Target, the core-binding (CB) domain of integrase from Streptomyces ambofaciens: YTVADAVNDWLAYGLAGRDQRTVENCTHLSQKHVIPGLGARKLRDLSAEDVDRWLAAKAQTLSTRSLQAVHSCLNRAVKRAM

Starting antibody Fv, with VH and VL each numbered sequentially: VH: QVQLQESGPGLVKPSETLSLTCTVSGFSITRGEWHWVRQAPGKGLEWLGVINDEGTAAYNTPFTSRLTISVDTSKNQFSLKLSSVTAADTAVYYCARVFDDYTDHWGQGTLVTVSS VL: EIVLTQSPDFQSVTPKEKVTITCRASQSVIYLLHWYQQKPDQSPKLLIKHATESVSGIPSRFSGSGSGTDFTLTINSLEAEDAATYYCQQILGSPDTFGQGTKLEIK

Co-folded model of the target and the binder:
């Protein structure tokens, strides 16, 4: 069970009741940034240090606001999968 | 402020290699993804490819056999080489930065003419 | 490859009119679609990012709408300085692609 599995499950089932723009934002950030970056990682092997290193790399190409949104997508997907 | 400036020969003979350099100032080349786009006279914009500061590049499919994009982080520059050019490669060549998933800066463009 | 088709290719317009330009993607780009203005002998200039988001320094008469495959750039109350060619761009899929352009001229 990978990070990509958790994210895809969250996008398919975990956004019920959210407006269309919020769903689109979550889908964009997940498909463009989270899945290519961490998607192949096994969920149980993902550490806070792994996430911090990944966020530091993403900060080179994303604004602070976008980076916070990307991090929120990962956190919500992982929390739901627990 | 970020500024991008293309430089290189404005005239290239058919079958030779077109070579351009983009000099980045105001920001480190580690900040963003670095693109080449061209525009033939009177035509639309055509994406050529991208490189990051680690040297990882991707190219538009028609150009994979003859296009090379490279980066020199010590000079804060990235470059384009297009081999085996024809008159169809006559265009204005732009370098550009993508940050936050949109193109936020463009160079001013340089015309390259492919002619005997 | 994701093809972006703009409509119309050309439009002759009168100042103060509302102008709409459409961009249709051959497959969903969600909202990773951007609009640019290009005046003769100039570089493209970003007008609208992420389909609908305003850009600092761009007049409020420019707005964008749509998501998925169908997108619209709207100029409310056209000004003479808005005569230019307009392009949509997507960067969700590789390669990045542009629409063929829409040229606006003033009557």

All structures and binding effects described here are computed, not measured, and may be in error.

## Round 1: VH D101S

Predicted affinity for the target following VH D101S decreases relative to the starting design, which remains the baseline. In CDR-H3, VH Asp101 hydrogen-bonds to target His28 and His33 and packs against target Lys32. The variant cannot be placed on the target with confidence. Serine probably lacks the reach and negative charge that suit this patch.

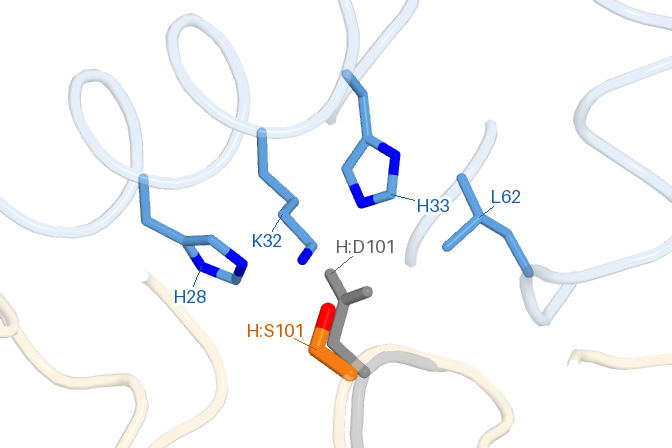
VH D101S laid onto the baseline pose, with the old side chain in gray, the new one in orange and target His28, Lys32, His33 and Leu62 in blue. Throughout, dashed lines are the polar contacts of just the one model drawn; the text goes by what most predictions agree on, which may be fewer bonds.

## Round 2: VL T52M

The VL T52M variant is predicted to be about as able to bind the target as the baseline. In CDR-L2, VL Thr52 only grazes target Arg21, whereas the longer methionine packs against it. This added contact brings no evident benefit, and threonine stays.

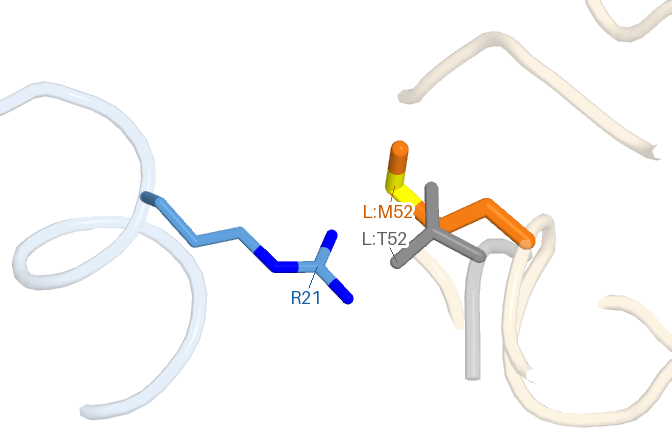
VL T52M with target Arg21.

## Round 3: VH R31T

Computed affinity after VH R31T stands roughly level with that of the baseline. In CDR-H1, VH Arg31 lightly touches target Ala59 and Gln60, and threonine brushes only Gln60. Neighbouring VH Gly32 also loses its backbone hydrogen bond to target Gln60, which suggests that this bond is dispensable here. The mutation is not kept.

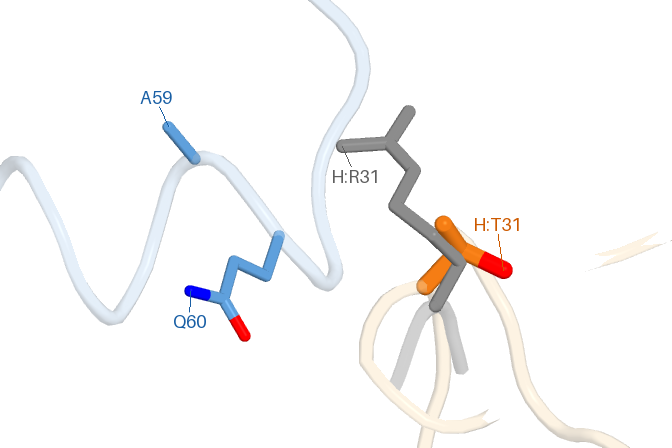
VH R31T with target Ala59 and Gln60.

## Round 4: VH G32H

Predicted affinity for the VH G32H variant goes down. In CDR-H1, VH Gly32 forms a backbone-to-backbone hydrogen bond with target Gln60, and the histidine variant has no reliable pose. Because round 3 loses that bond at no clear cost, the likelier problem is that a bulky ring crowds the site or alters the loop. Glycine is retained.

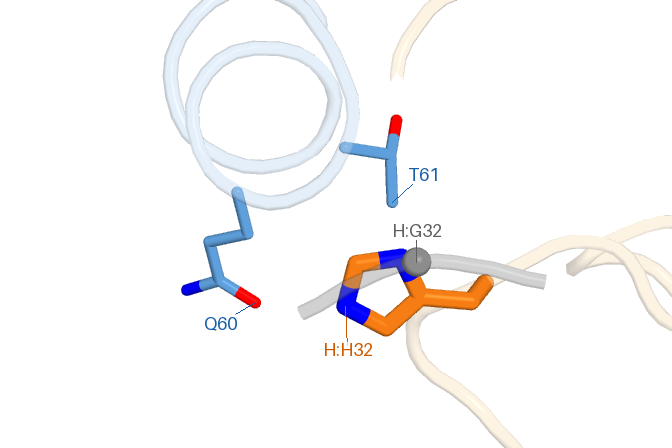
VH G32H with target Gln60 and Thr61.

## Round 5: VH D100E

The main finding for VH D100E is that it weakens the modelled interaction with the target. In CDR-H3, VH Asp100 pairs its backbone with that of target Thr61 and hydrogen-bonds to target Ser63, including its backbone, and Ser66. The variant's binding mode is uncertain. Glutamate keeps the charge, but its extra methylene may carry the carboxylate past these partners. The baseline is unchanged.

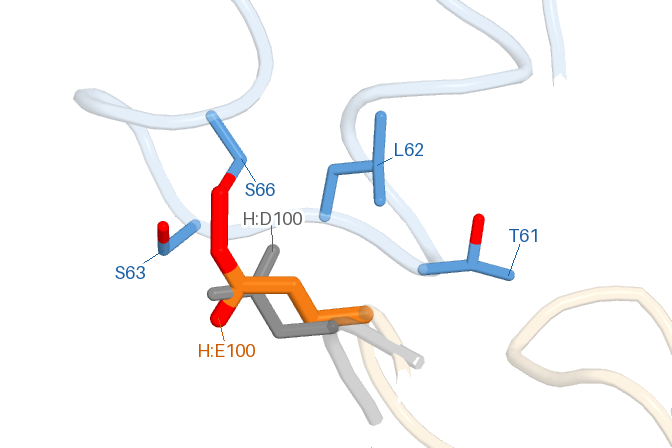
VH D100E with target Thr61, Leu62, Ser63 and Ser66.

## Round 6: VH F99S

With the baseline as reference, expected affinity following VH F99S decreases. In CDR-H3, VH Phe99 lies against target Gln60, Thr61, Leu62 and Ser63, where a helix runs into a loop. No dependable pose emerges with serine, which is probably too small to replace the broad packing surface of the ring. Phenylalanine stays.

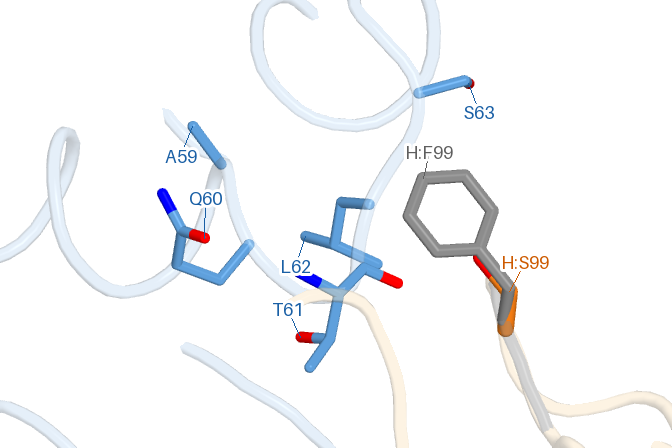
VH F99S laid onto the baseline pose, with target Ala59, Gln60, Thr61, Leu62 and Ser63.

## Round 7: VH R31S

VH R31S is predicted to leave the binder less able to bind the target, and it is not adopted. VH Arg31 has only glancing contacts with target Ala59 and Gln60, and those of serine cannot be assigned with confidence. The contacts do not explain why this CDR-H1 position tolerates threonine but not serine.

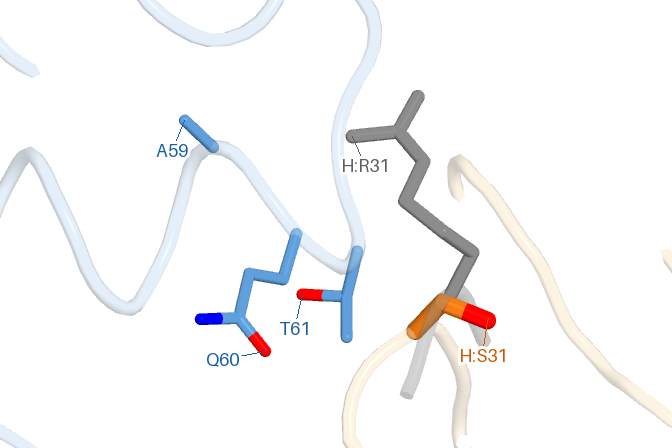
VH R31S with target Ala59, Gln60 and Thr61.

## Round 8: VH D53F

Modelled affinity after VH D53F stands above that of the baseline. In CDR-H2, VH Asp53 makes no consistent contact with the target, whereas phenylalanine packs against target Gln60. A flat aromatic ring can lie along a glutamine side chain, so the gain plausibly comes from newly buried surface. VH D53F enters the baseline.

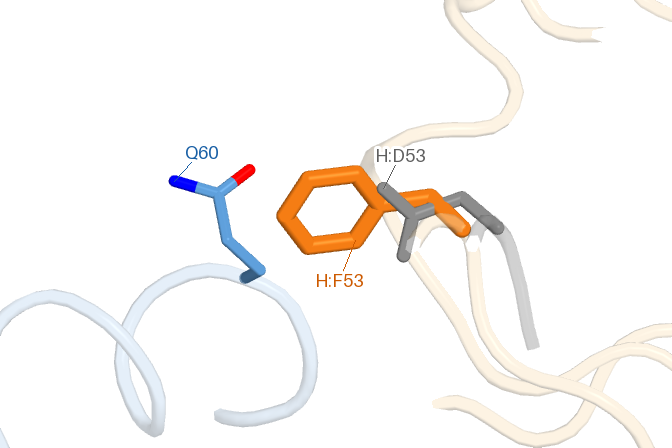
VH D53F with target Gln60.

## Round 9: VH D100Y

Predicted affinity for the VH D100Y variant goes down sharply. The hydrogen bonds from VH Asp100 to target Thr61, Ser63 and Ser66 give way to a complex with no well-defined arrangement. A large, neutral ring is probably a poor substitute for a compact carboxylate among these polar groups. Aspartate is retained.

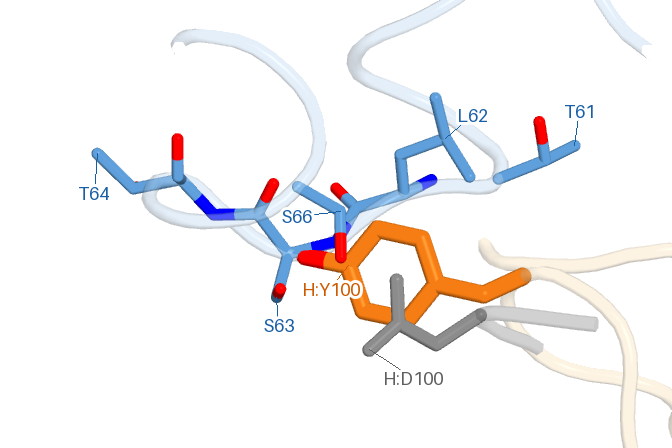
VH D100Y laid onto the baseline pose, with target Thr61, Leu62, Ser63, Thr64 and Ser66.

## Round 10: VL L32S

The key point about VL L32S is that it greatly strengthens the predicted interaction. In CDR-L1, VL Leu32 packs against target His28, while serine hardly reaches it. VH Asp101 also loses its hydrogen bond to that histidine. These losses do not explain the gain, although leucine may crowd the histidine in a way that a small polar residue relieves. VL L32S joins VH D53F in the baseline.

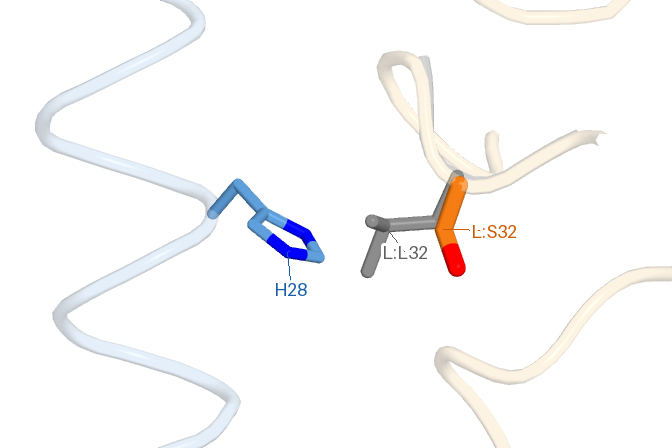
VL L32S with target His28.

## Round 11: VH R31E

Computed affinity following VH R31E decreases relative to the baseline. In this background, VH Arg31 hydrogen-bonds to the backbone of target Ala59, whereas glutamate merely grazes target Gln60. A carboxylate cannot donate a hydrogen bond to a backbone carbonyl, which may contribute, although the earlier tolerance of threonine shows that arginine is not always needed. The mutation is set aside.

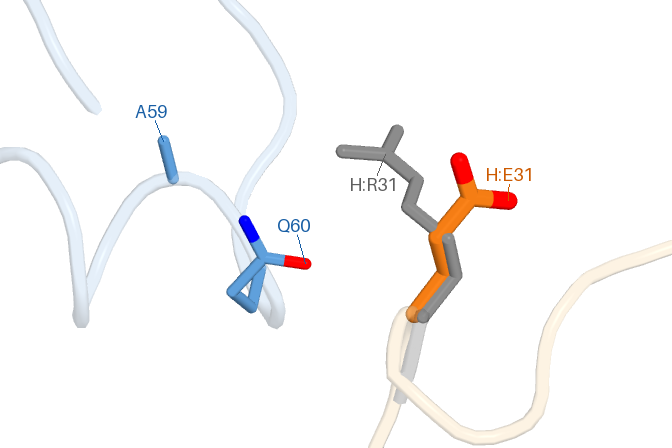
VH R31E with target Ala59 and Gln60.

## Round 12: VH D100L

VH D100L is expected to leave the binder far less able to bind the target. VH Asp100 now packs against target Ser63 in addition to making its hydrogen bonds, while the leucine variant cannot be positioned reliably. Leucine branches as aspartate does, but its nonpolar side chain presumably leaves target Ser63 and Ser66 without a hydrogen-bond partner. The baseline holds.

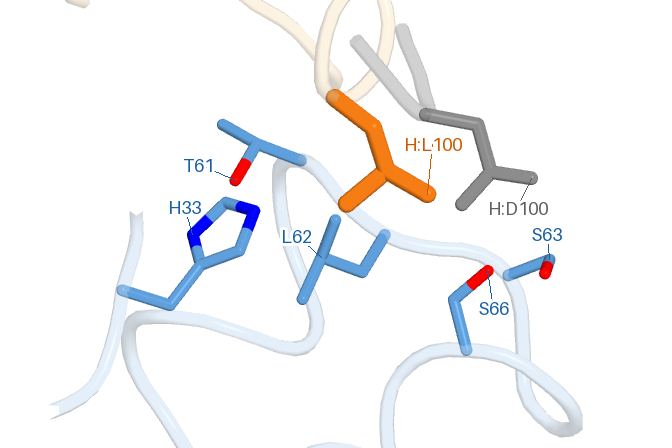
VH D100L laid onto the baseline pose, with target His33, Thr61, Leu62, Ser63 and Ser66.

## Round 13: VH D100N

Predicted affinity after VH D100N stands far below that of the baseline. Asparagine nearly matches VH Asp100 in size and shape, yet it yields no trustworthy pose. The amide removes the charge and replaces an acceptor oxygen with a donor group, so the bonds to target Ser63 and Ser66 appear to depend on the carboxylate itself. Aspartate stays.

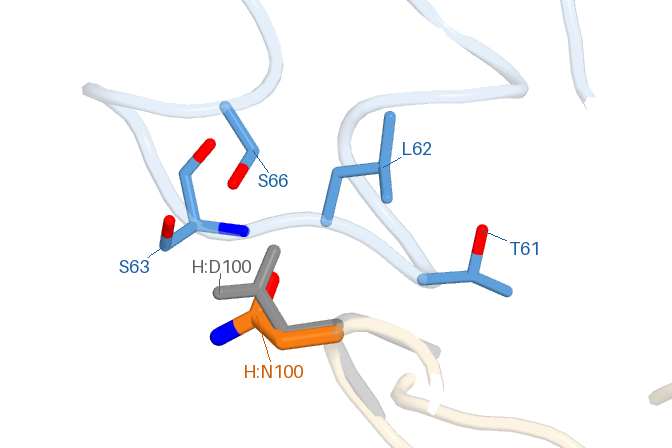
VH D100N laid onto the baseline pose, with target Thr61, Leu62, Ser63 and Ser66.

## Round 14: VL I91D

Predicted affinity for the VL I91D variant goes up. At this CDR-L3 position, isoleucine and aspartate both hydrogen-bond through their backbone to target Lys32. The new contacts arise in CDR-L1, where VL Tyr31 and VL Ser32 gain hydrogen bonds to target His28. These bonds, together with a negative charge near the lysine, may account for the improvement. VL I91D is carried into the baseline.

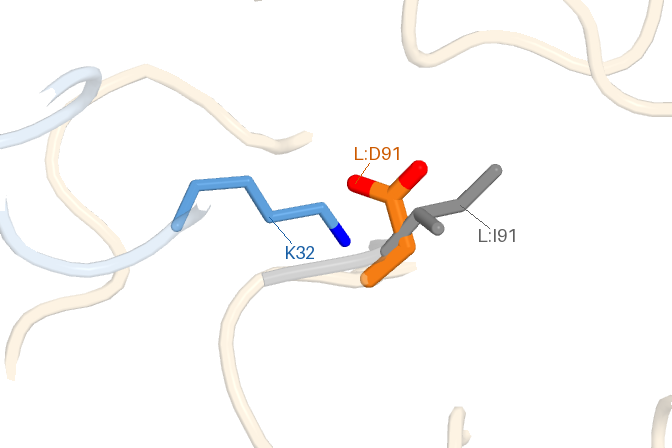
VL I91D with target Lys32.

## Round 15: VH F99N

The central result for VH F99N is that it severely weakens the computed interaction. In the current baseline, VH Phe99 rests against target Thr61, Leu62 and Ser63, and with asparagine the binder's placement is unresolved. As with serine in round 6, a smaller polar side chain seems unable to supply the ring's packing. Phenylalanine is kept.

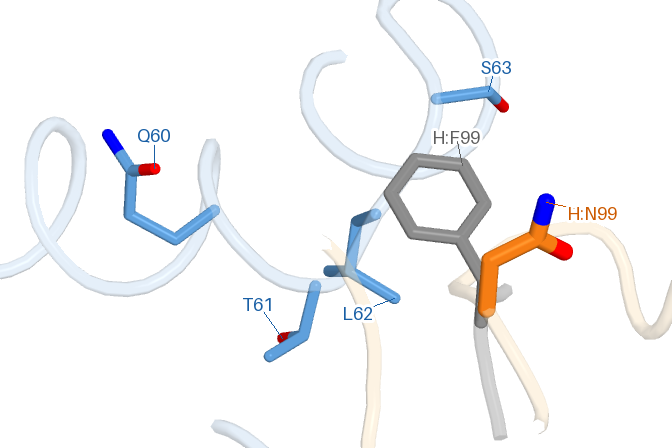
VH F99N laid onto the baseline pose, with target Gln60, Thr61, Leu62 and Ser63.

## Round 16: VH T30L

Relative to the baseline, modelled affinity following VH T30L is approximately maintained. Both threonine and leucine at this CDR-H1 position make only marginal contact with target Gln60. The site appears too peripheral for added hydrophobic bulk to matter, and the mutation is not carried forward.

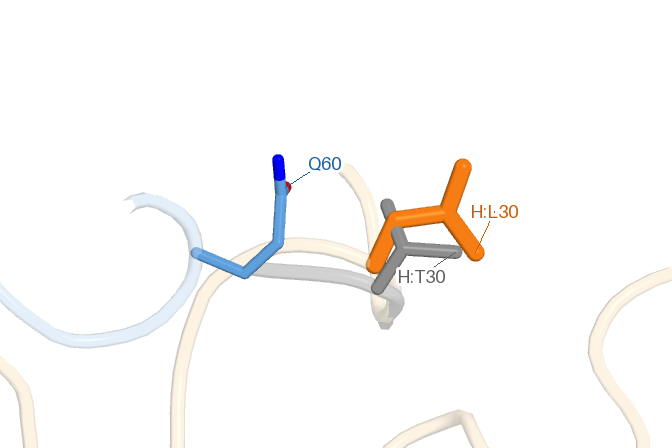
VH T30L with target Gln60.

## Round 17: VH D100R

VH D100R is predicted to leave the binder less able to bind the target. Arginine keeps the backbone hydrogen bond with target Thr61 and packs against target Leu62, but lacks aspartate's bonds to target Ser63 and Ser66.

Contacts also shift elsewhere. VL Asp91 gains a salt bridge with target Lys32, and VL Leu92 gains packing against target Gln31 and Lys32. Meanwhile, VH Gly32 loses its backbone bond to target Gln60, and VH Glu33 and VH Phe99 lose their packing against target Thr61 and Leu62, respectively. The VL gains apparently do not offset the VH losses, and the baseline is unchanged.

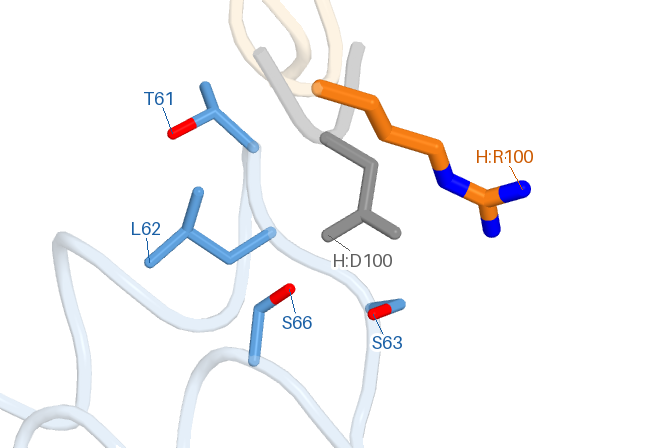
VH D100R with target Thr61, Leu62, Ser63 and Ser66.

## Final design

The best design in the series combines VH D53F, VL L32S and VL I91D. It is predicted to bind far better than the starting design, and its interface is modelled with confidence.

Final sequence: VH: QVQLQESGPGLVKPSETLSLTCTVSGFSITRGEWHWVRQAPGKGLEWLGVINFEGTAAYNTPFTSRLTISVDTSKNQFSLKLSSVTAADTAVYYCARVFDDYTDHWGQGTLVTVSS VL: EIVLTQSPDFQSVTPKEKVTITCRASQSVIYSLHWYQQKPDQSPKLLIKHATESVSGIPSRFSGSGSGTDFTLTINSLEAEDAATYYCQQDLGSPDTFGQGTKLEIK

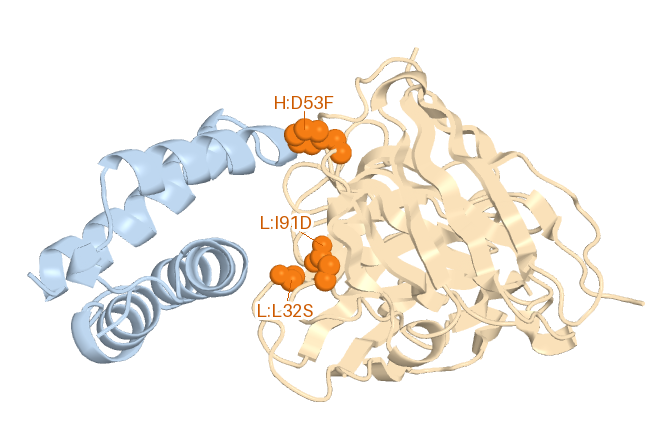
The whole final complex, with the target in pale blue, the binder in pale orange and the side chains that differ from the start as orange spheres.

## What the target wants from a binder

The predictions favor a binder that engages two patches. Along target Ala59 to Ser66, CDR-H3 carries the interface, with aspartate at VH 100 to hydrogen-bond to the serines and a large hydrophobic ring, phenylalanine, at VH 99 to cover the adjoining stretch. Another phenylalanine at VH 53 adds packing against target Gln60. Glycine is preferred to histidine at VH 32, and arginine to serine or glutamate at VH 31.

On the helical patch from target Glu24 to His33, the predictions favor aspartates at VH 101 and VL 91 near target Lys32, and a small polar serine at VL 32 beside target His28. VL Ile30, VL Tyr31 and the framework residue VL Ser67 also contact this patch, although no mutation tests their contribution.

The predictions argue against replacing VH Asp100, even with its close relatives glutamate and asparagine. They also disfavor small polar residues at VH 99, serine at VH 101 and leucine at VL 32. Larger hydrophobic residues at the margins, VH 30 and VL 52, offer no clear gain in predicted affinity.